User: What surface does this 92-residue minibinder cover on its target, a DUF3102 domain-containing protein from Caudoviricetes?

Target: MNEIATNDFDYSLLDAKTKEFLEERANIIYGIQSKSAYEIGKQLAKAQKELSTRGYGCFEEWYRSLGFKTTKAYEYINHFKFVSSQNEETKINFFESLPKTLQAQVSKPSANPEVNQAVFDGDITTHKEYKEIIALEKKSD

Starting binder: SLDLIEGRKEMVYLNEKFAELFKGDPTISDILAVAKEVSVFQIKYPEFMEHLFDDDEVKELYDRAEDLMDKYTPESREELYNQHKRMAEILS

Reply: It covers a mostly helical face, where the target's Thr70, Thr71 and Tyr74 lie among charged residues such as Glu60, Arg64, Lys81 and Lys108. All structures and binding outcomes here are computed, and none has been checked by experiment. Each mutant is compared with the reference, the best design so far.

User: Binder Tyr62, in helix 4, rests against target Thr70 and Thr71. Would Y62K leave binding unaffected?

Reply: No, predicted binding rises sharply, and this mutant becomes the reference. Lys62 touches the same threonines. Elsewhere, binder Lys36 gains bonds to target Gly57 and Glu61, and binder Ser39 also reaches Glu61. The benefit may therefore be indirect.

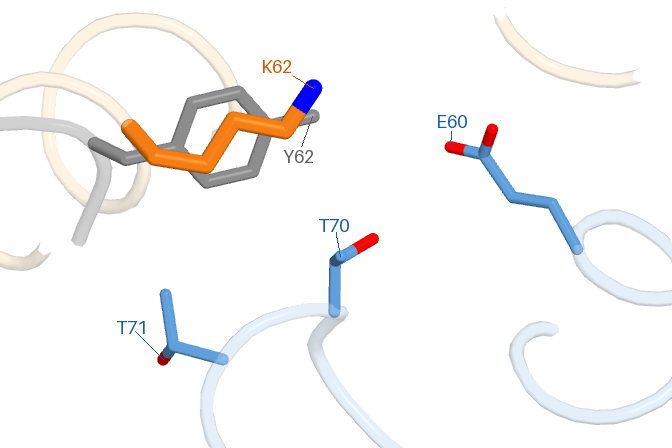
Y62K near target Glu60, Thr70 and Thr71, with the old side chain gray, the new one orange and target residues blue. These views use one predicted model apiece and draw its polar contacts as dashes; some don't hold up in repeat predictions, and the text doesn't count them.

User: Binder Ile43, in helix 2, touches target Ser52, Gly57 and Phe59, while binder Thr27 and Phe41 have no steady partner. Does binding survive T27S+F41L+I43M intact?

Reply: Yes, it is predicted intact, and the reference stays. Met43 also reaches target Gln48 and Leu51, with no evident benefit. The other edited residues remain off the interface.

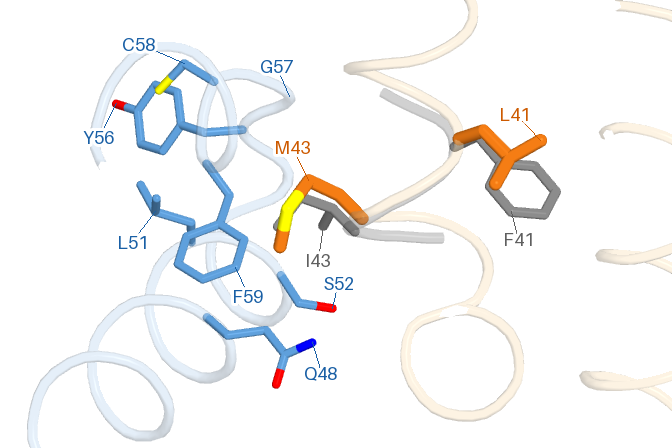
I43M and F41L, with target Gln48, Leu51, Ser52 and Phe59.

User: Binder Gln42 hydrogen-bonds to target Glu60, Tyr63 and Tyr74, binder Pro46 grazes target Gln48, and binder Asp63 bonds to target Thr71. How would you classify the effect of Q42M+P46V+D63F?

Reply: Predicted binding is greatly decreased, with no reliable placement of the binder. Methionine and phenylalanine cannot reproduce those hydrogen bonds, though no single edit can be blamed.

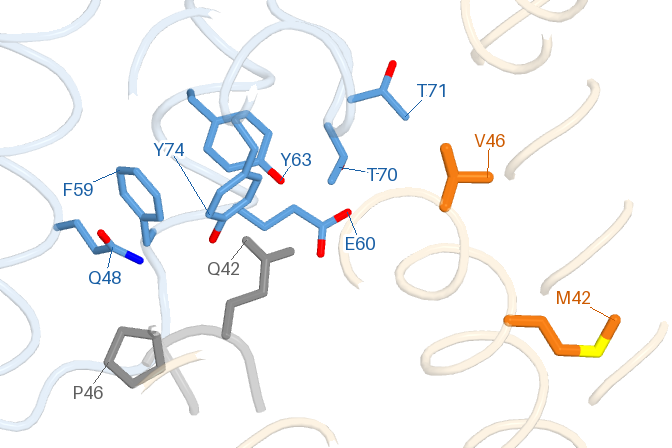
Q42M and P46V laid onto the reference pose, with target Gln48, Glu60, Tyr63 and Tyr74.

User: Binder Lys59 pairs with target Glu75, and binder Glu66 bonds to target Arg64 and Thr70. With these and Ile43 changed in I43W+K59Q+E66D, is binding tightened or loosened?

Reply: Much loosened, by the look of the prediction, which settles on no arrangement. Tryptophan may crowd its site, glutamine lacks the charge, and aspartate may fall short of its partners.

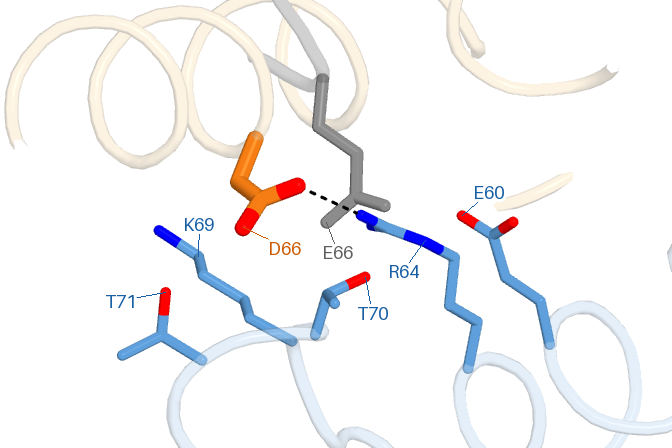
E66D with target Arg64, Lys69 and Thr70.

User: The binder's Lys36 bonds to target Gly57 and Glu61, its Phe53 lies against target Thr70, Thr71 and Tyr74, and its Lys62 shares those threonines. After K36E+F53K+K62F, does it bind more or less avidly?

Reply: Far less avidly in the prediction, and its position is uncertain. Charge repulsion at target Glu61 and lost aromatic packing at binder position 53 are both plausible causes.

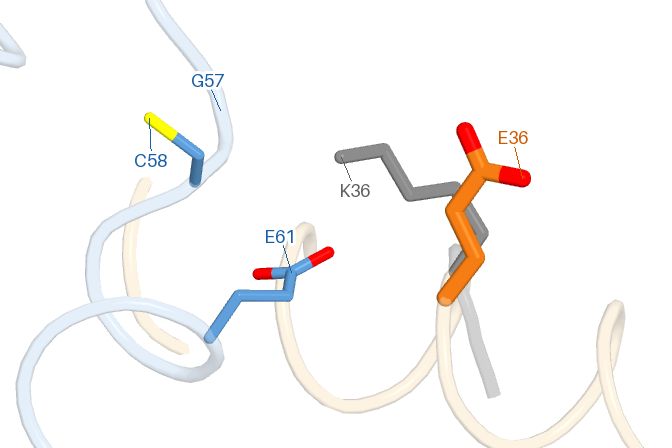
K36E laid onto the reference pose, with target Gly57 and Glu61.

User: Binder Glu50, in helix 3, forms a salt bridge with target Lys81, and its backbone bonds to target Asn78. Is it true that E50M would leave binding unaffected?

Reply: No, predicted binding drops steeply, leaving no dependable complex. The salt bridge may matter in this reference, but there are no new contacts to confirm that.

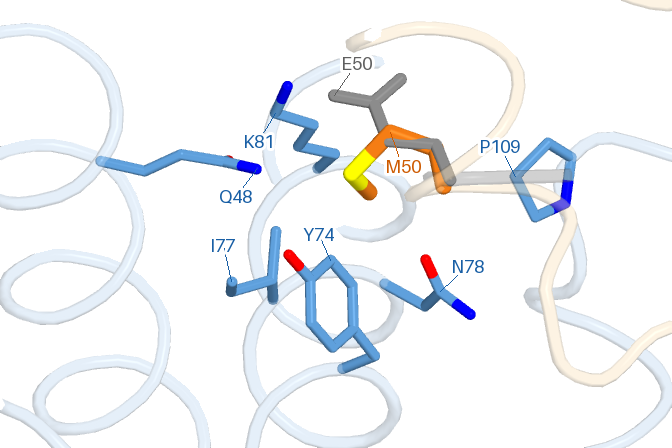
E50M with target Tyr74, Asn78 and Lys81.

User: Binder Ile43 sits against target Ser52, Gly57 and Phe59. Does binding survive I43M alone?

Reply: Yes, it is modelled as essentially unchanged, so Ile43 stays. Methionine again extends to target Gln48 and Leu51, showing that wider contact need not improve a design.

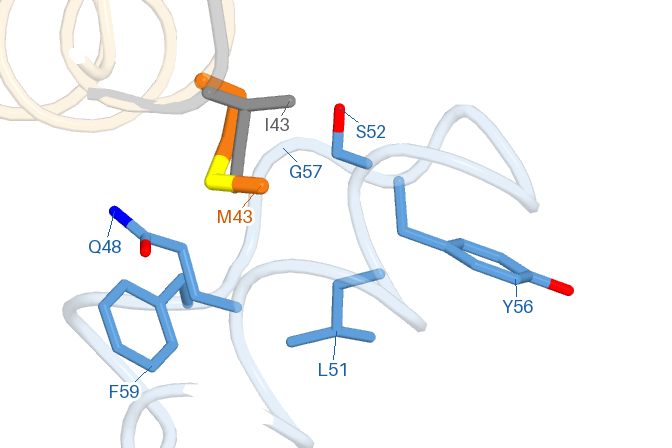
I43M with target Gln48, Leu51, Ser52 and Phe59.

User: Binder Lys36, in helix 2, pairs with target Glu61 and bonds to the backbone of target Gly57. Is binding increased, decreased or unchanged by K36V?

Reply: Heavily decreased, in a prediction that cannot place the binder reliably. Short, nonpolar valine can make neither bond, suggesting that lysine's reach and charge matter here.

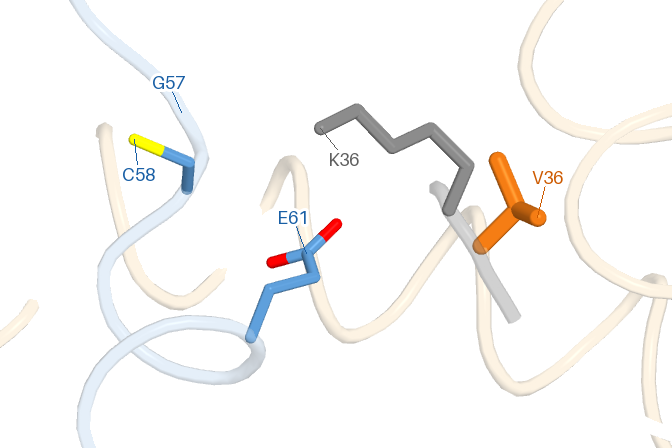
K36V laid onto the reference pose, with target Gly57 and Glu61.

User: Binder Asp54, in a loop, hydrogen-bonds to target Ser110 and, through its backbone, to target Lys108. Does D54W tighten or loosen binding?

Reply: It is expected to loosen it greatly, and no convincing complex emerges. The bulky ring probably fits poorly where a small polar group meets the target's loop.

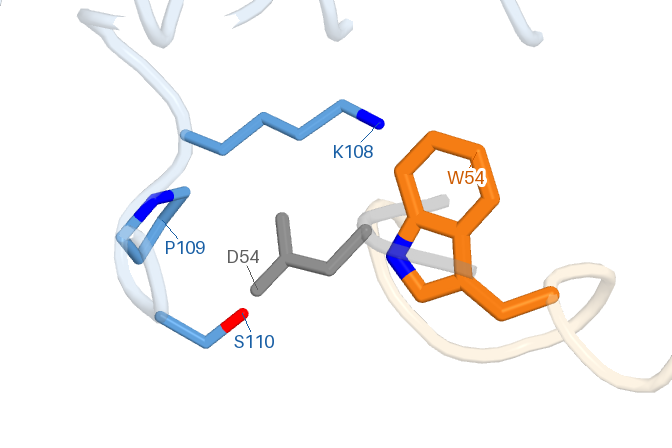
D54W laid onto the reference pose, with target Lys108, Pro109 and Ser110.

User: Binder Lys36 pairs with target Glu61, binder Met49 touches target Tyr74, and binder Asp56 bridges target Lys108 and Lys131. Is binding more or less avid after K36Q+M49L+D56L?

Reply: Much less avid, as modelled, with the interface unresolved. Removing salt bridges at separate sites could explain it, but each edit's share is unknown.

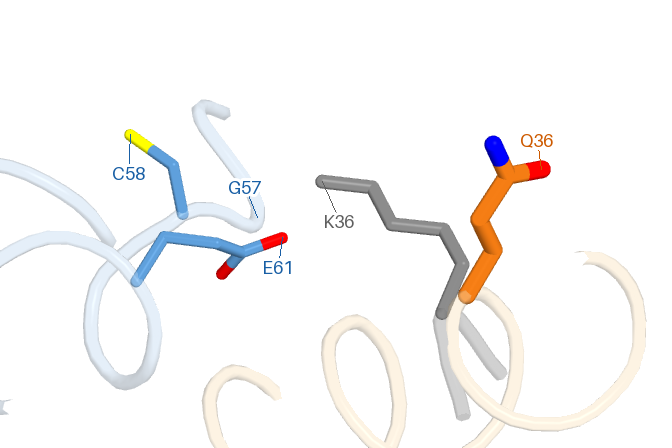
K36Q laid onto the reference pose, with target Gly57 and Glu61.

User: M49G+D56E+E66Q alters the binder's partners for target Tyr74, Lys108 and Lys131, and Arg64 and Thr70. Would binding be unaffected?

Reply: No, computed binding falls a long way, and no placement is trustworthy. Glycine removes packing and may destabilize helix 3, glutamate shifts a charge outward, and glutamine cannot form a salt bridge. Any could contribute.

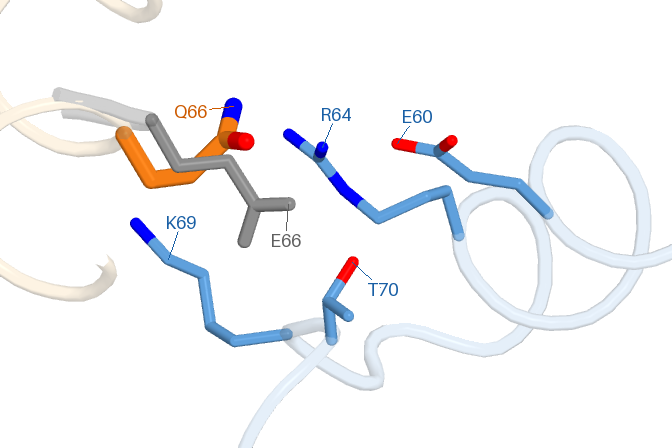
E66Q laid onto the reference pose, with target Arg64 and Thr70.

User: Binder Ile43, Phe53 and Glu66 meet target Phe59, Tyr74 and Arg64, respectively. Does binding survive I43Q+F53I+E66K intact?

Reply: No, it is predicted to weaken severely, without a settled binding mode. Lysine would face a positive arginine, while the other edits may disturb nonpolar packing.

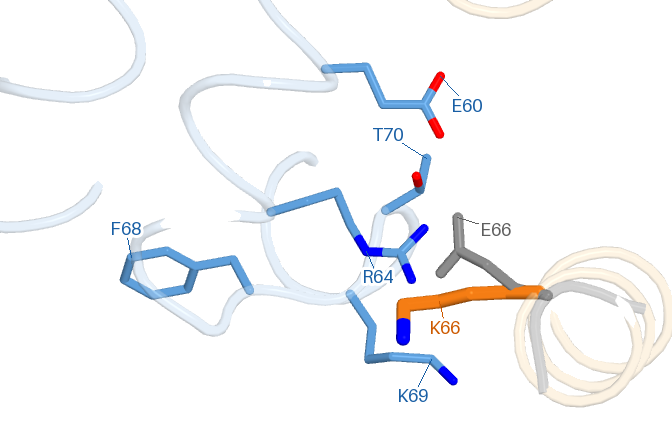
E66K laid onto the reference pose, with target Arg64, Lys69 and Thr70.

User: How would you classify I43L, at the binder position touching target Ser52, Gly57 and Phe59?

Reply: Predicted binding is strongly decreased, and the binder's location is unclear. Since methionine is tolerated, shape may matter beyond hydrophobicity, but the contacts do not explain so large a loss.

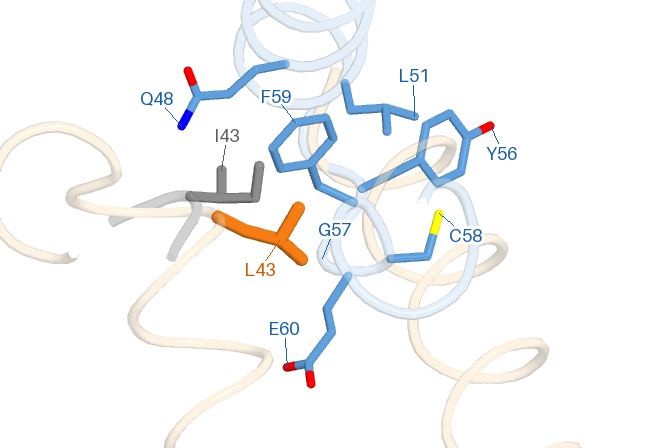
I43L laid onto the reference pose, with target Leu51, Gly57 and Phe59.

User: Binder Asn15, in helix 1, has no steady target contact, binder Glu50 pairs with target Lys81, and binder Lys62 touches target Thr70 and Thr71. With N15L+E50M+K62Y, is binding tightened or loosened?

Reply: Tightened, according to the prediction, and this mutant becomes the reference. Met50 loses the salt bridge but still lies against target Lys81 and keeps its backbone bond to target Asn78. The restored Tyr62 meets the threonines, and Leu15 stays off the interface. Binder Asp55 and Asp63 gain salt bridges to target Lys138 and Lys69, respectively.

E50M alone was harmful, and Tyr62 had fared worse than lysine, so the effects seem to depend on context. Leu15 might stabilize its helix, but no mutant isolates it.

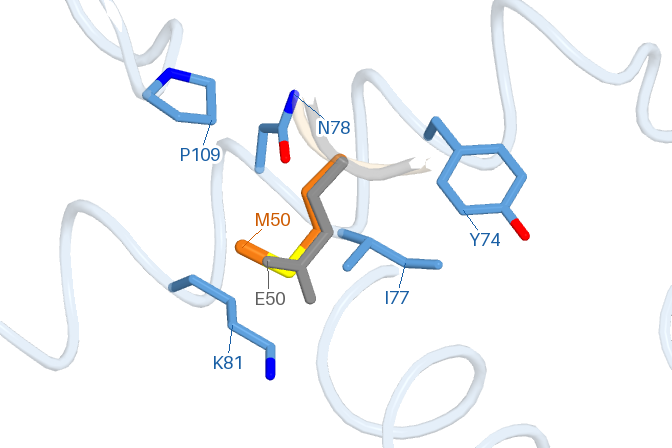
E50M with target Ile77, Asn78 and Lys81.

User: Binder Ser39, Met50 and Asp55 contact target Glu60, Lys81 and Lys138, respectively. After S39Y+M50W+D55E, is binding more or less avid?

Reply: Far less avid, the prediction suggests. Tyr39 touches target Glu60 without serine's hydrogen bond, Trp50 shifts to target Tyr74 and Pro109, and Glu55 keeps its salt bridge. Binder Lys36 loses its bonds, perhaps because the larger rings displace the binder.

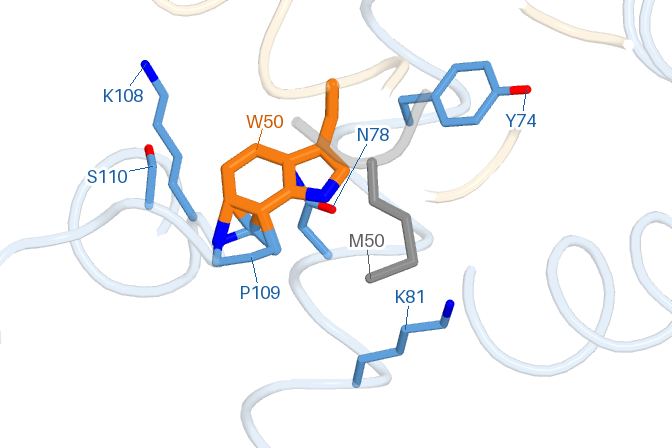
M50W with target Tyr74, Lys81 and Pro109.

User: Binder Phe53 covers target Thr70, Thr71 and Tyr74, while binder Asp54 bonds to target Ser110 and binder Asp63 to target Lys69 and Thr71. Would F53G+D54E+D63E leave binding unaffected?

Reply: No, predicted binding drops. Gly53 only brushes target Lys108, Glu54 preserves the loop's hydrogen bonds, and Glu63 keeps target Thr71 but loses Lys69. The missing ring is a likely contributor, though it is not tested alone.

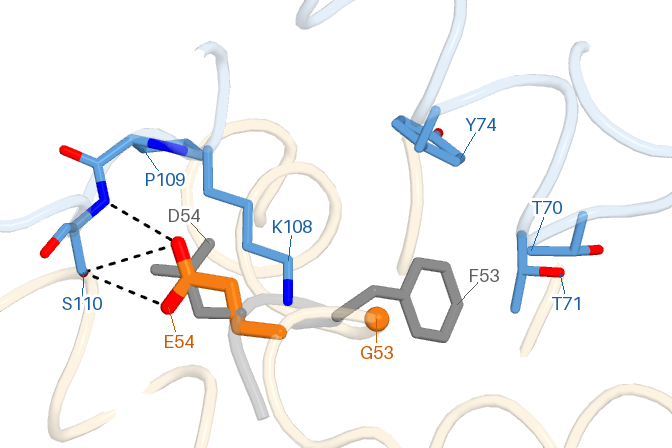
D54E and F53G with target Thr71, Tyr74, Lys108 and Ser110.

User: Binder Asp56, in helix 4, bonds to target Gln105, Lys108 and Lys131. Does binding survive D56R intact?

Reply: No, modelled binding weakens greatly. Arg56 loses those bonds and puts a positive charge near target Lys131, so this patch appears to favor an acid.

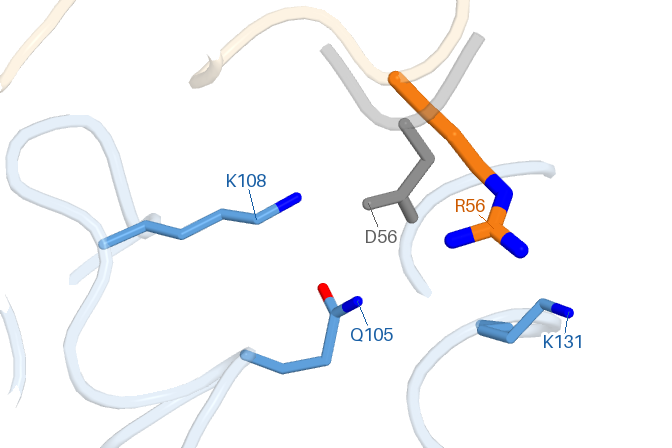
D56R with target Gln105, Lys108 and Lys131.

User: Binder Lys36, Asp55 and Glu66 form salt bridges with target Glu61, Lys138 and Arg64, respectively. How would you classify K36Q+D55H+E66L?

Reply: Computed binding is sharply decreased. Gln36 and Leu66 merely skim the former partners, and His55 has no lasting contact. The combined loss of charge pairing is the likely reason.

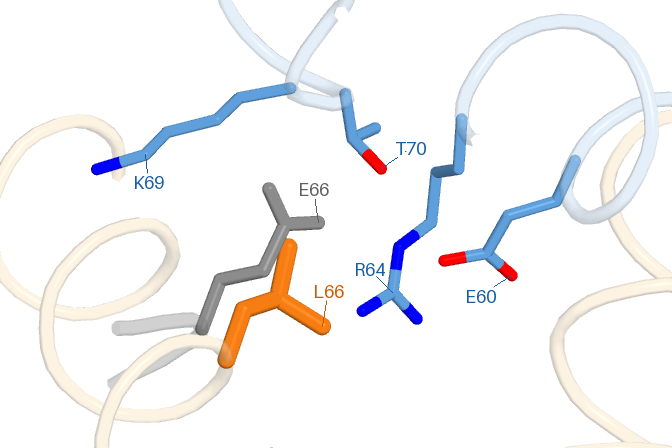
E66L with target Glu60, Arg64 and Thr70.

User: Binder Ser39 bonds to target Glu60, binder Lys59 to target Glu75, and binder Glu66 to target Arg64 and Thr70. Does S39L+K59A+E66K tighten or loosen binding?

Reply: It is predicted to loosen it a great deal. Leu39 and Ala59 hardly reach the target, and Lys66 lies against target Arg64 without the old bonds. Binder Lys36 also disengages, suggesting a wider disruption of polar contacts.

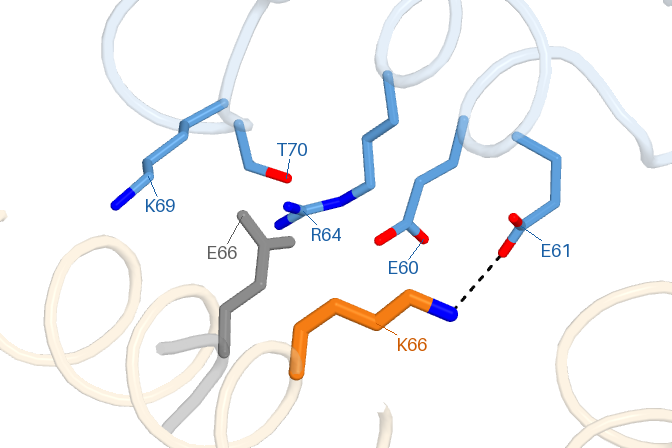
E66K with target Glu60, Arg64 and Thr70.

User: Which design is best overall?

Reply: The mutant made by N15L+E50M+K62Y, which has a confidently modelled interface and far better predicted binding than the start. Because position 62 returns to tyrosine, its net edits are N15L+E50M.

Final binder: SLDLIEGRKEMVYLLEKFAELFKGDPTISDILAVAKEVSVFQIKYPEFMMHLFDDDEVKELYDRAEDLMDKYTPESREELYNQHKRMAEILS

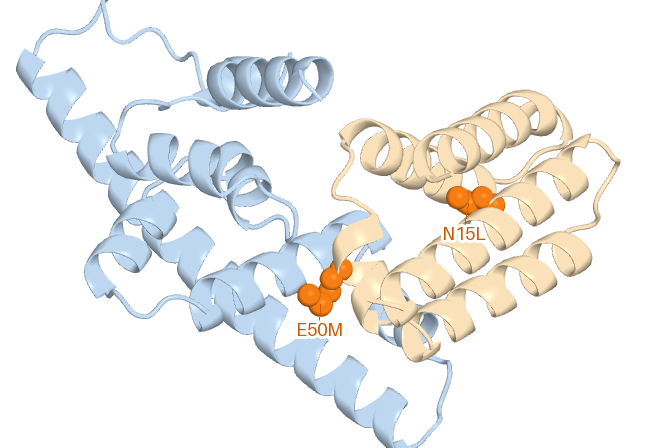
The final complex, with the target pale blue, the binder pale orange and side chains that differ from the start as orange spheres.

User: What does this target want from a binder?

Reply: The predictions favor matched charges around a patch of close packing. Single edits support the binder's Lys36 opposite target Glu61, its small, polar Asp54 beside target Ser110, and its acidic Asp56 at target Lys108 and Lys131. Binder position 43 accepts isoleucine or methionine, but not leucine.

Combined edits suggest, less firmly, keeping the binder's Ser39 and Gln42 for hydrogen bonds to target Glu60, and its nonpolar Met49 and Phe53 against target Tyr74. They likewise favor positive binder Lys59 at target Glu75 and negative binder Glu66 at target Arg64. Binder positions 50 and 62 depend on context, with methionine and tyrosine favored in the company of Leu15.

The changes to avoid, on these predictions, are reversing paired charges, stripping several polar contacts at once, and putting bulky rings where small side chains make hydrogen bonds.